The binder covers a patch of β-strands and neighbouring loops on a cadherin domain of human Protocadherin-11 X-linked, a surface where hydrophobic side chains lie among polar and charged ones.

The target sequence is: NPVNDTVVLSENIPLNTKIALITVTDKDADHNGRVTCFTDHEIPFRLRPVFSNQFLLETAAYLDYESTKEYAIKLLAADAGKPPLNQSAMLFIKVKDENDNAPVF

The binder is a helical miniprotein of 92 residues, and it starts as: MSLRARLLLRRVRRLIRRLRRVLRMIRDKARALGPGAGSPARMRKLILSRQQFVARYDELMASDEPDSAAEELVAGIEEVLEFFIDQYESMN

Folding the sequences together gives this model.
Amino acid sequence: NPVNDTVVLSENIPLNTKIALITVTDKDADHNGRVTCFTDHEIPFRLRPVFSNQFLLETAAYLDYESTKEYAIKLLAADAGKPPLNQSAMLFIKVKDENDNAPVF
Amino acid sequence: MSLRARLLLRRVRRLIRRLRRVLRMIRDKARALGPGAGSPARMRKLILSRQQFVARYDELMASDEPDSAAEELVAGIEEVLEFFIDQYESMN
């Protein structure tokens, strides 16, 4: 199933934090049995295969609310070594400013 | 099938039961927190993930030499289980 939900993350989120599970169903990946999942641009997250058609999206760099407040991530499923972009989905990530509670000196 | 493979598949069975238990925990917590606390998408993902693991387990139980595939399956279930336990703990 495509993922079209919004995930909200603290800018203080640690590296290597699992933030989303991506499951590519048989309908989405039935042509060759082997599926890769990737993104269309560089982001501070990585997709890590964990089993079969399942992937974890994890933080790969520290987030900074002042630099980037949100990400619109296009997830693509394709055969190994070919880009028959049959299936895609959007994942939206919002970065939360955690400094709102700190006193200003 | 080797002794190692039998022990790995036994571990797979235990992990699948634990994943089912986490599904119930998430469902129960979502009900207790009220409307908007649970995500149907989260529940669907957990159900689909568990179904894939059960299907693979059944395939490996019929295999003559499942050792490396069983290791892969154990590792995969452990990663997904950790993710959903973290999801459960973050629900408020």

Every structure and every effect on binding described here comes from computational prediction, not from a laboratory test.

At the start, binder helices 2 and 3 face the target. The binder's F53, R56 and L73 gather around target F51, while its V80, F83 and F84 rest on target L21. Binder S49 and Q52 hydrogen-bond to target Q54, and binder E79 and E82 form salt bridges with target R48 and K18, respectively. Each step makes one change to the parent, meaning the best design so far.

For V12->A, in helix 1, the model expects binding to rise. Neither valine nor alanine keeps a contact with the target here, so any effect is presumably indirect. Elsewhere, binder S39 gains a hydrogen bond to target D5, binder Q52 gains one to the backbone of target V24, and binder F53 takes over from Q52 in packing against target Q54. Binder E79 no longer sits near the like charge of target E58, though binder F84 loses its contact with target L21. The contacts do not reveal how a smaller side chain brings this about. A12 is carried forward.

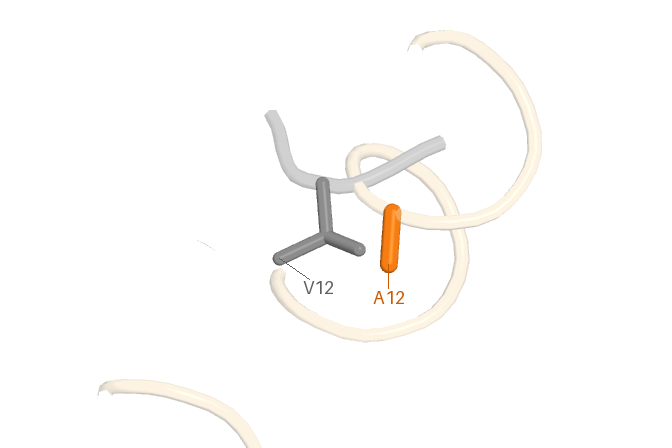
V12->A, with no target residue near enough to draw; close-ups show the old side chain in gray, the new one in orange and target residues in blue. Here and below, any dashes link polar atoms that lie close in one sampled model; the description keeps to bonds found in a majority of the models.

Predicted binding for the L73->K variant, changed in helix 3, is far weaker than for the parent. The leucine lies against target F51, whereas with lysine the binder cannot be placed on the target with confidence. A likely reading is that this aromatic ring needs a nonpolar neighbour, and that a charged amine is costly to take out of water beside it. The parent keeps L73.

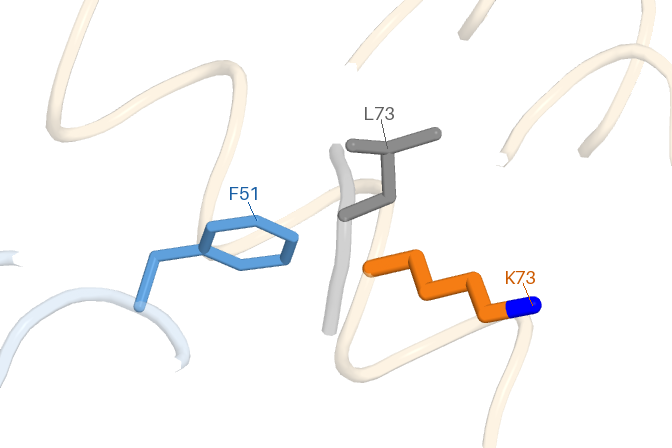
L73->K beside target F51, with the variant laid onto the parent's pose.

Between the parent and the K45->Q variant, changed in helix 2, the better predicted binder is the variant. The lysine only grazes target L21 and T23. The glutamine hydrogen-bonds to the backbone of target T23, and its own backbone also bonds to that threonine. A neutral amide can both donate and accept hydrogen bonds, which plausibly suits a strand with backbone groups available. Nearby, binder S39, A41 and L48 settle against target D5, N4 and T25, respectively. Q45 joins the parent.

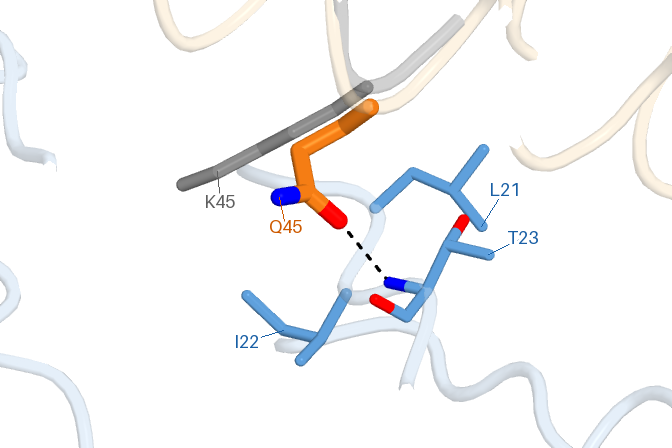
K45->Q with target L21, I22 and T23.

With Q45->H, binding is expected to fall. The histidine leans on target I22 but gives up the glutamine's hydrogen bonds with target T23, and binder S39 loses its hold on target D5. In this parent, the ring's packing apparently does not repay the lost polar contacts, and Q45 stays.

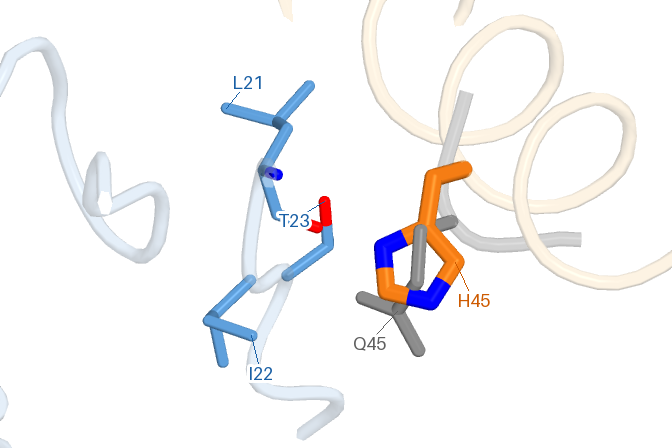
Q45->H with target L21, I22 and T23.

Modelled binding for the L46->Y variant, also in helix 2, is stronger than for the parent. Both side chains sit against target L21, so the visible gain lies a helical turn away: binder R42 now packs and forms a salt bridge with target D5, and hydrogen-bonds to the backbone of target T6. Some packing is lost, between binder S39 and target D5 and between binder Q52 and target T23. The larger ring may seat this end of the helix in a way that favors the arginine. Y46 is carried forward.

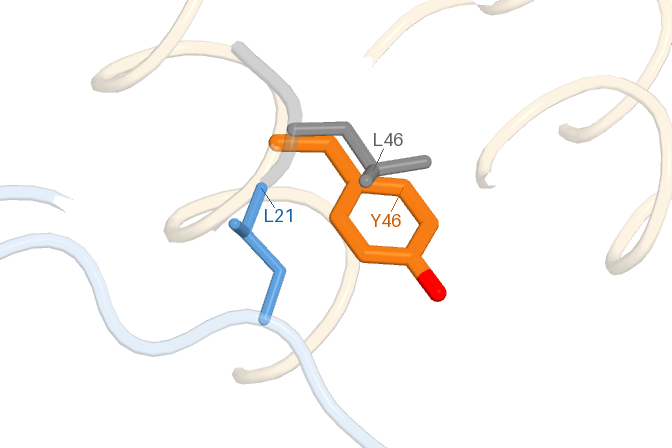
L46->Y with target L21.

Of the parent and the F83->Y variant, neither is predicted to bind better. From helix 3, the phenylalanine spreads across target K18, I19, A20, L21 and L56. Tyrosine keeps all of these except I19, and a salt bridge forms between binder E82 and target K18. The shared aromatic ring probably does the work, with little net effect from the hydroxyl. F83 remains.

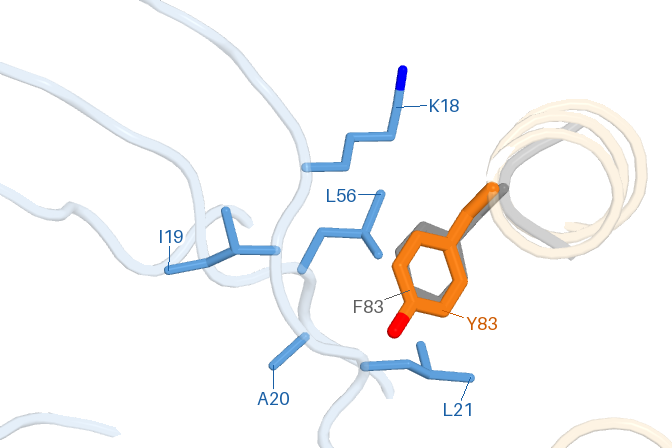
F83->Y among target K18, I19, A20, L21 and L56.

For F84->I, next door in helix 3, the model expects binding to hold. The phenylalanine rests on target L21, which the shorter isoleucine hardly reaches, and binder Q45 loses its packing against target T23. Since binder Y46, V80 and F83 also cover that leucine, this ring may be dispensable. The change is not kept.

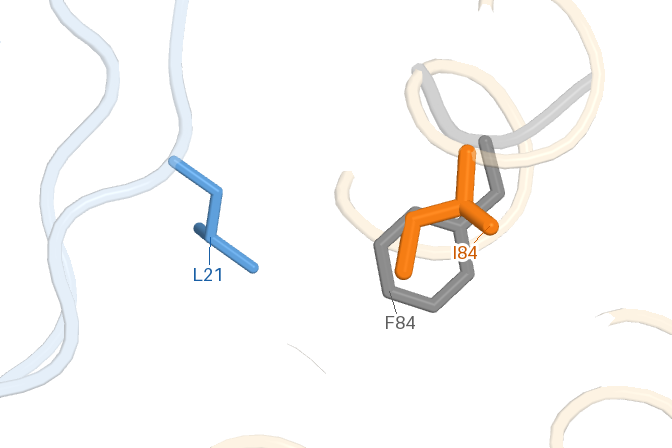
F84->I with target L21.

The E72->A variant seems level with the parent in computed binding strength. This helix 3 position only brushes target F51 with either side chain, so removing the charge takes no substantial contact away. The parent keeps E72.

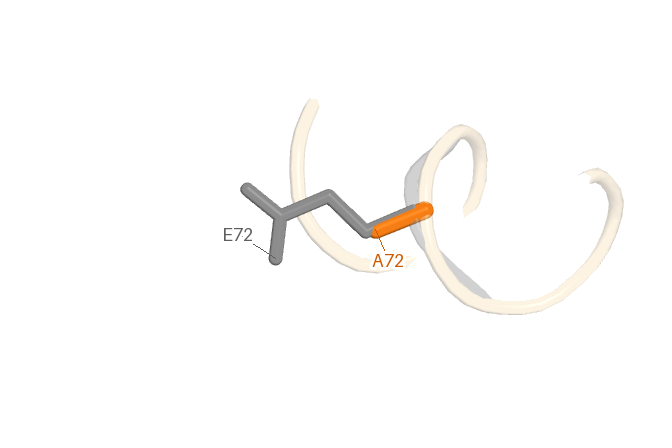
E72->A, with no target residue close enough to draw.

Between the parent and the E72->P variant, the prediction favors neither. Proline, like glutamate, stays at the fringe of target F51. It lacks a backbone NH and often disrupts helices, so the tolerance is worth noticing, although the contacts do not explain it. E72 again stays.

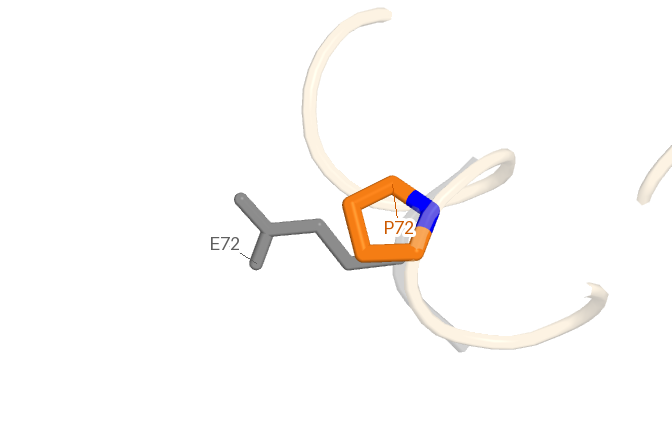
E72->P, shown without target residues because none is near enough.

For Q45->H, now made in a parent that carries Y46, the model expects binding to hold. This time the histidine preserves the glutamine's hydrogen bonds and packing with target T23, and it also touches target V3 and I22. Binder R42, however, loses its packing against target D5 and its bond to the backbone of target T6. Read together, the two histidine steps suggest that bonding to T23 matters more than which residue provides it, and that a change can behave differently in a different parent. Q45 is retained.

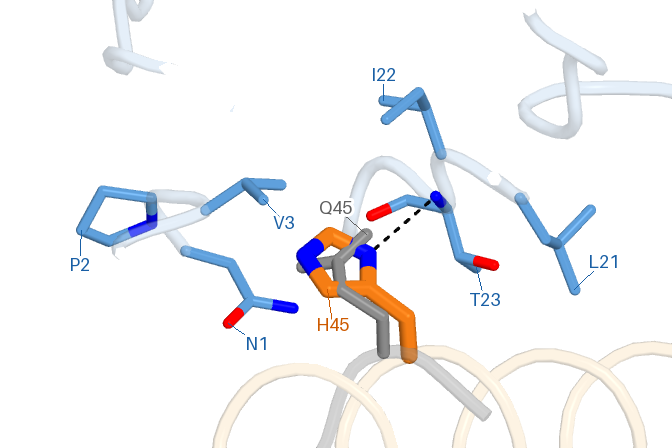
Q45->H with target residues including V3, I22 and T23.

Predicted binding for the L48->N variant, in helix 2, is about the same as for the parent. The leucine lies against target T23, while the asparagine meets target T25. Binder Q45 meanwhile trades its packing against T23 for further hydrogen bonding to it. Threonine has both a methyl and a hydroxyl, which may be why this stretch accepts either kind of neighbour. L48 stays.

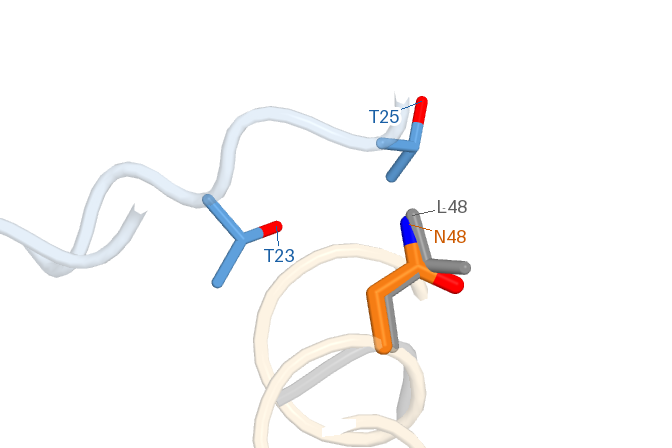
L48->N with target T23 and T25.

Of the parent and the L48->Y variant, neither comes out as the stronger predicted binder. Tyrosine also exchanges target T23 for T25, and binder Q52 adds packing against target Q54. With a small amide and a large ring both matching leucine, the position looks permissive. The parent is unchanged.

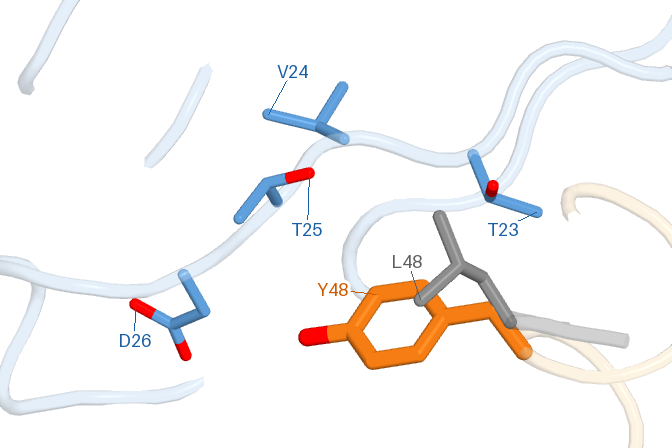
L48->Y with target T23, V24, T25 and D26.

With E79->L, in helix 3, binding is expected to stay about where it is. The glutamate forms a salt bridge with target R48 and lies against target V50 and L56. Leucine keeps only the V50 contact, while binder Q52 gains packing against target T23. The salt bridge may be worth little overall, as often happens when charged groups must give up water to pair. E79 remains.

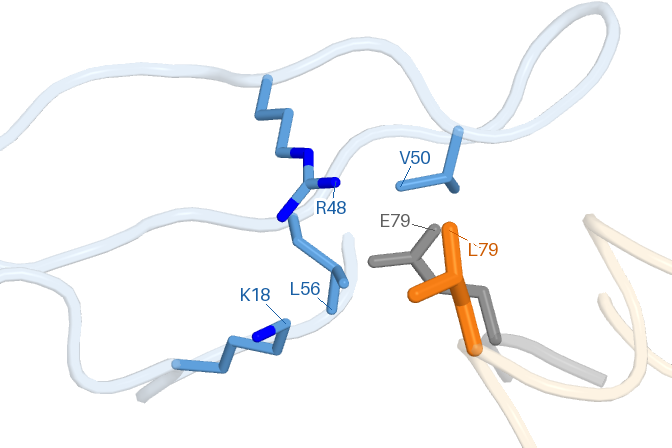
E79->L with target K18, R48, V50 and L56.

Computed binding for the Q52->N variant, in helix 2, looks level with the parent's. The glutamine hydrogen-bonds to target Q54 and the backbone of target V24. Asparagine, shorter by a methylene, bonds instead to the backbone of target S52 in a loop, and binder Q45 loses its packing against target T23. One polar arrangement seems to serve as well as the other, and Q52 stays.

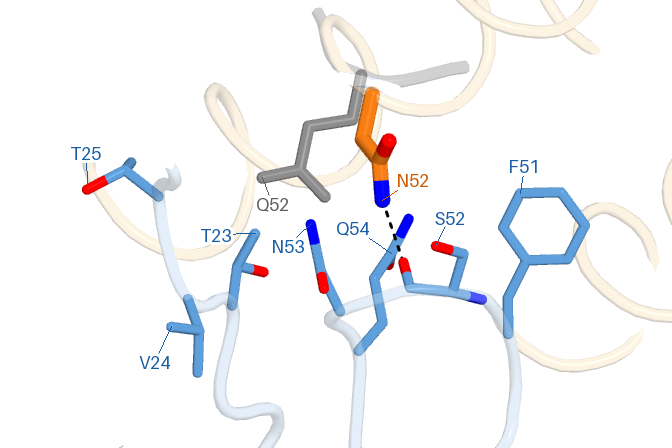
Q52->N with target residues including V24, S52 and Q54.

Between the parent and the Q52->L variant, neither has the predicted advantage. The leucine side chain cannot make the glutamine's hydrogen bonds and rests against target T23 instead. This sharpens the previous step: hydrogen bonding from binder position 52 appears optional, at least when packing replaces it. The parent keeps Q52.

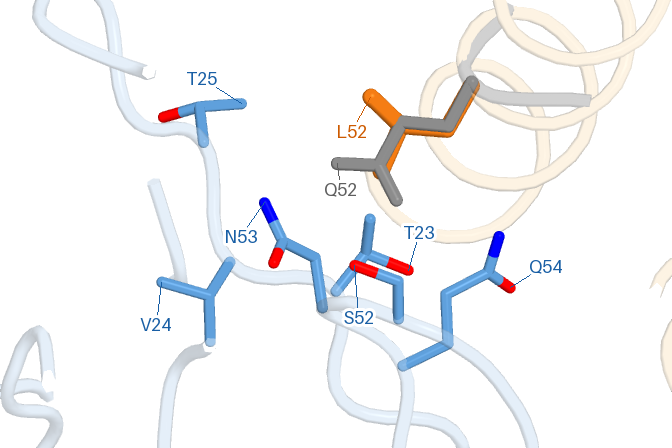
Q52->L with target residues including T23, V24 and Q54.

For S90->N, near the end of helix 3, the model expects no real shift in binding. Neither residue has a lasting contact with the target, and exchanging small polar side chains leaves the interface as it was. S90 is retained.

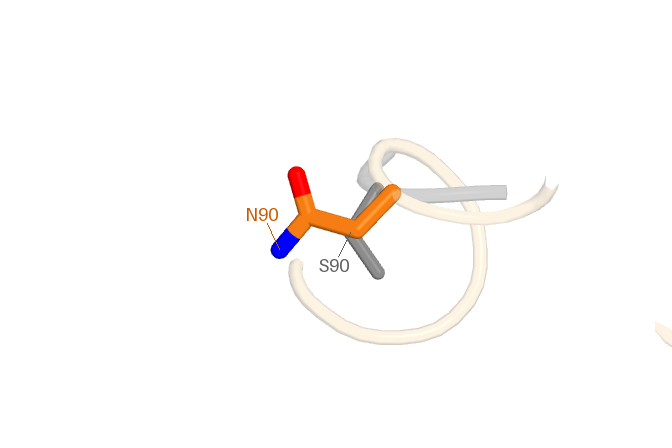
S90->N, with no target residue within drawing range.

The V80->M variant, also in helix 3, seems to match the parent in predicted binding. Valine touches target L21, and the longer methionine reaches target V50 as well. However, binder F83 loses contact with target I19, and binder E79 comes near the like charge of target E58. These effects may cancel, and V80 stays.

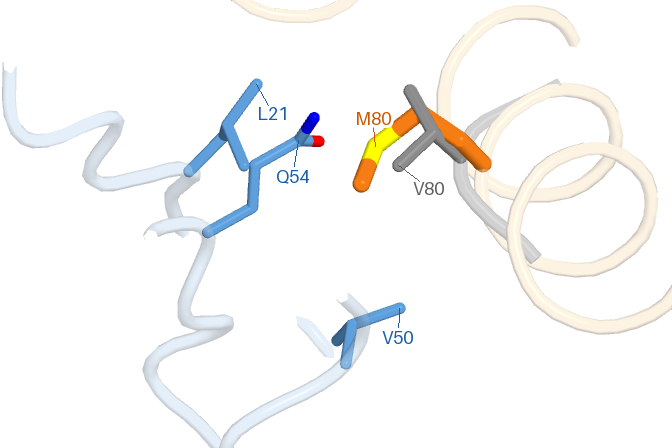
V80->M with target L21, V50 and Q54.

The best design overall carries V12->A, K45->Q and L46->Y. It is predicted to bind far better than the starting design, and its interface is modelled with confidence.

Its sequence is: MSLRARLLLRRARRLIRRLRRVLRMIRDKARALGPGAGSPARMRQYILSRQQFVARYDELMASDEPDSAAEELVAGIEEVLEFFIDQYESMN

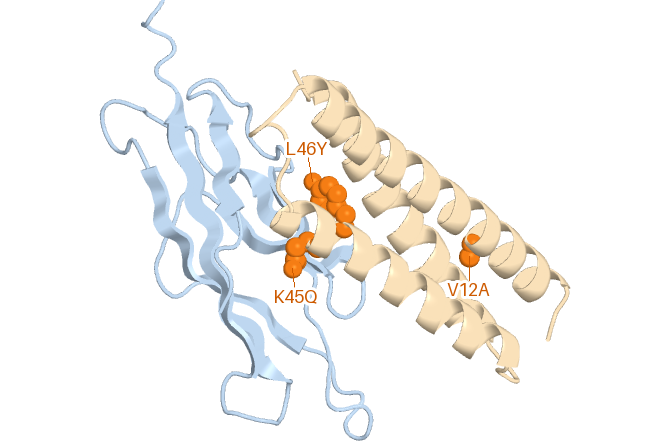
The final complex, with the target in pale blue, the binder in pale orange and the side chains that differ from the start as orange spheres.

Against this target, the predictions favor hydrophobic cover over target F51 and L21. Around F51 sit binder F53, R56 and L73, and position 73 is best kept nonpolar, judging from its one substitution. Over L21 they prefer tyrosine to leucine at binder position 46, and accept phenylalanine or tyrosine at 83, valine or methionine at 80, and phenylalanine or isoleucine at 84.

Beside that cover, they favor a residue at binder position 45 that hydrogen-bonds with target T23, which glutamine does more consistently than histidine. Binder S39 and R42 engage target D5, and binder S49 bonds to target Q54, though none of these is varied directly. Away from the interface, alanine is preferred to valine at binder position 12, while positions 48, 52, 72, 79 and 90 tolerate the replacements tried without benefiting. What the predictions advise against is giving up the hydrogen bonds to target T23 and, above all, placing lysine at binder position 73, against target F51.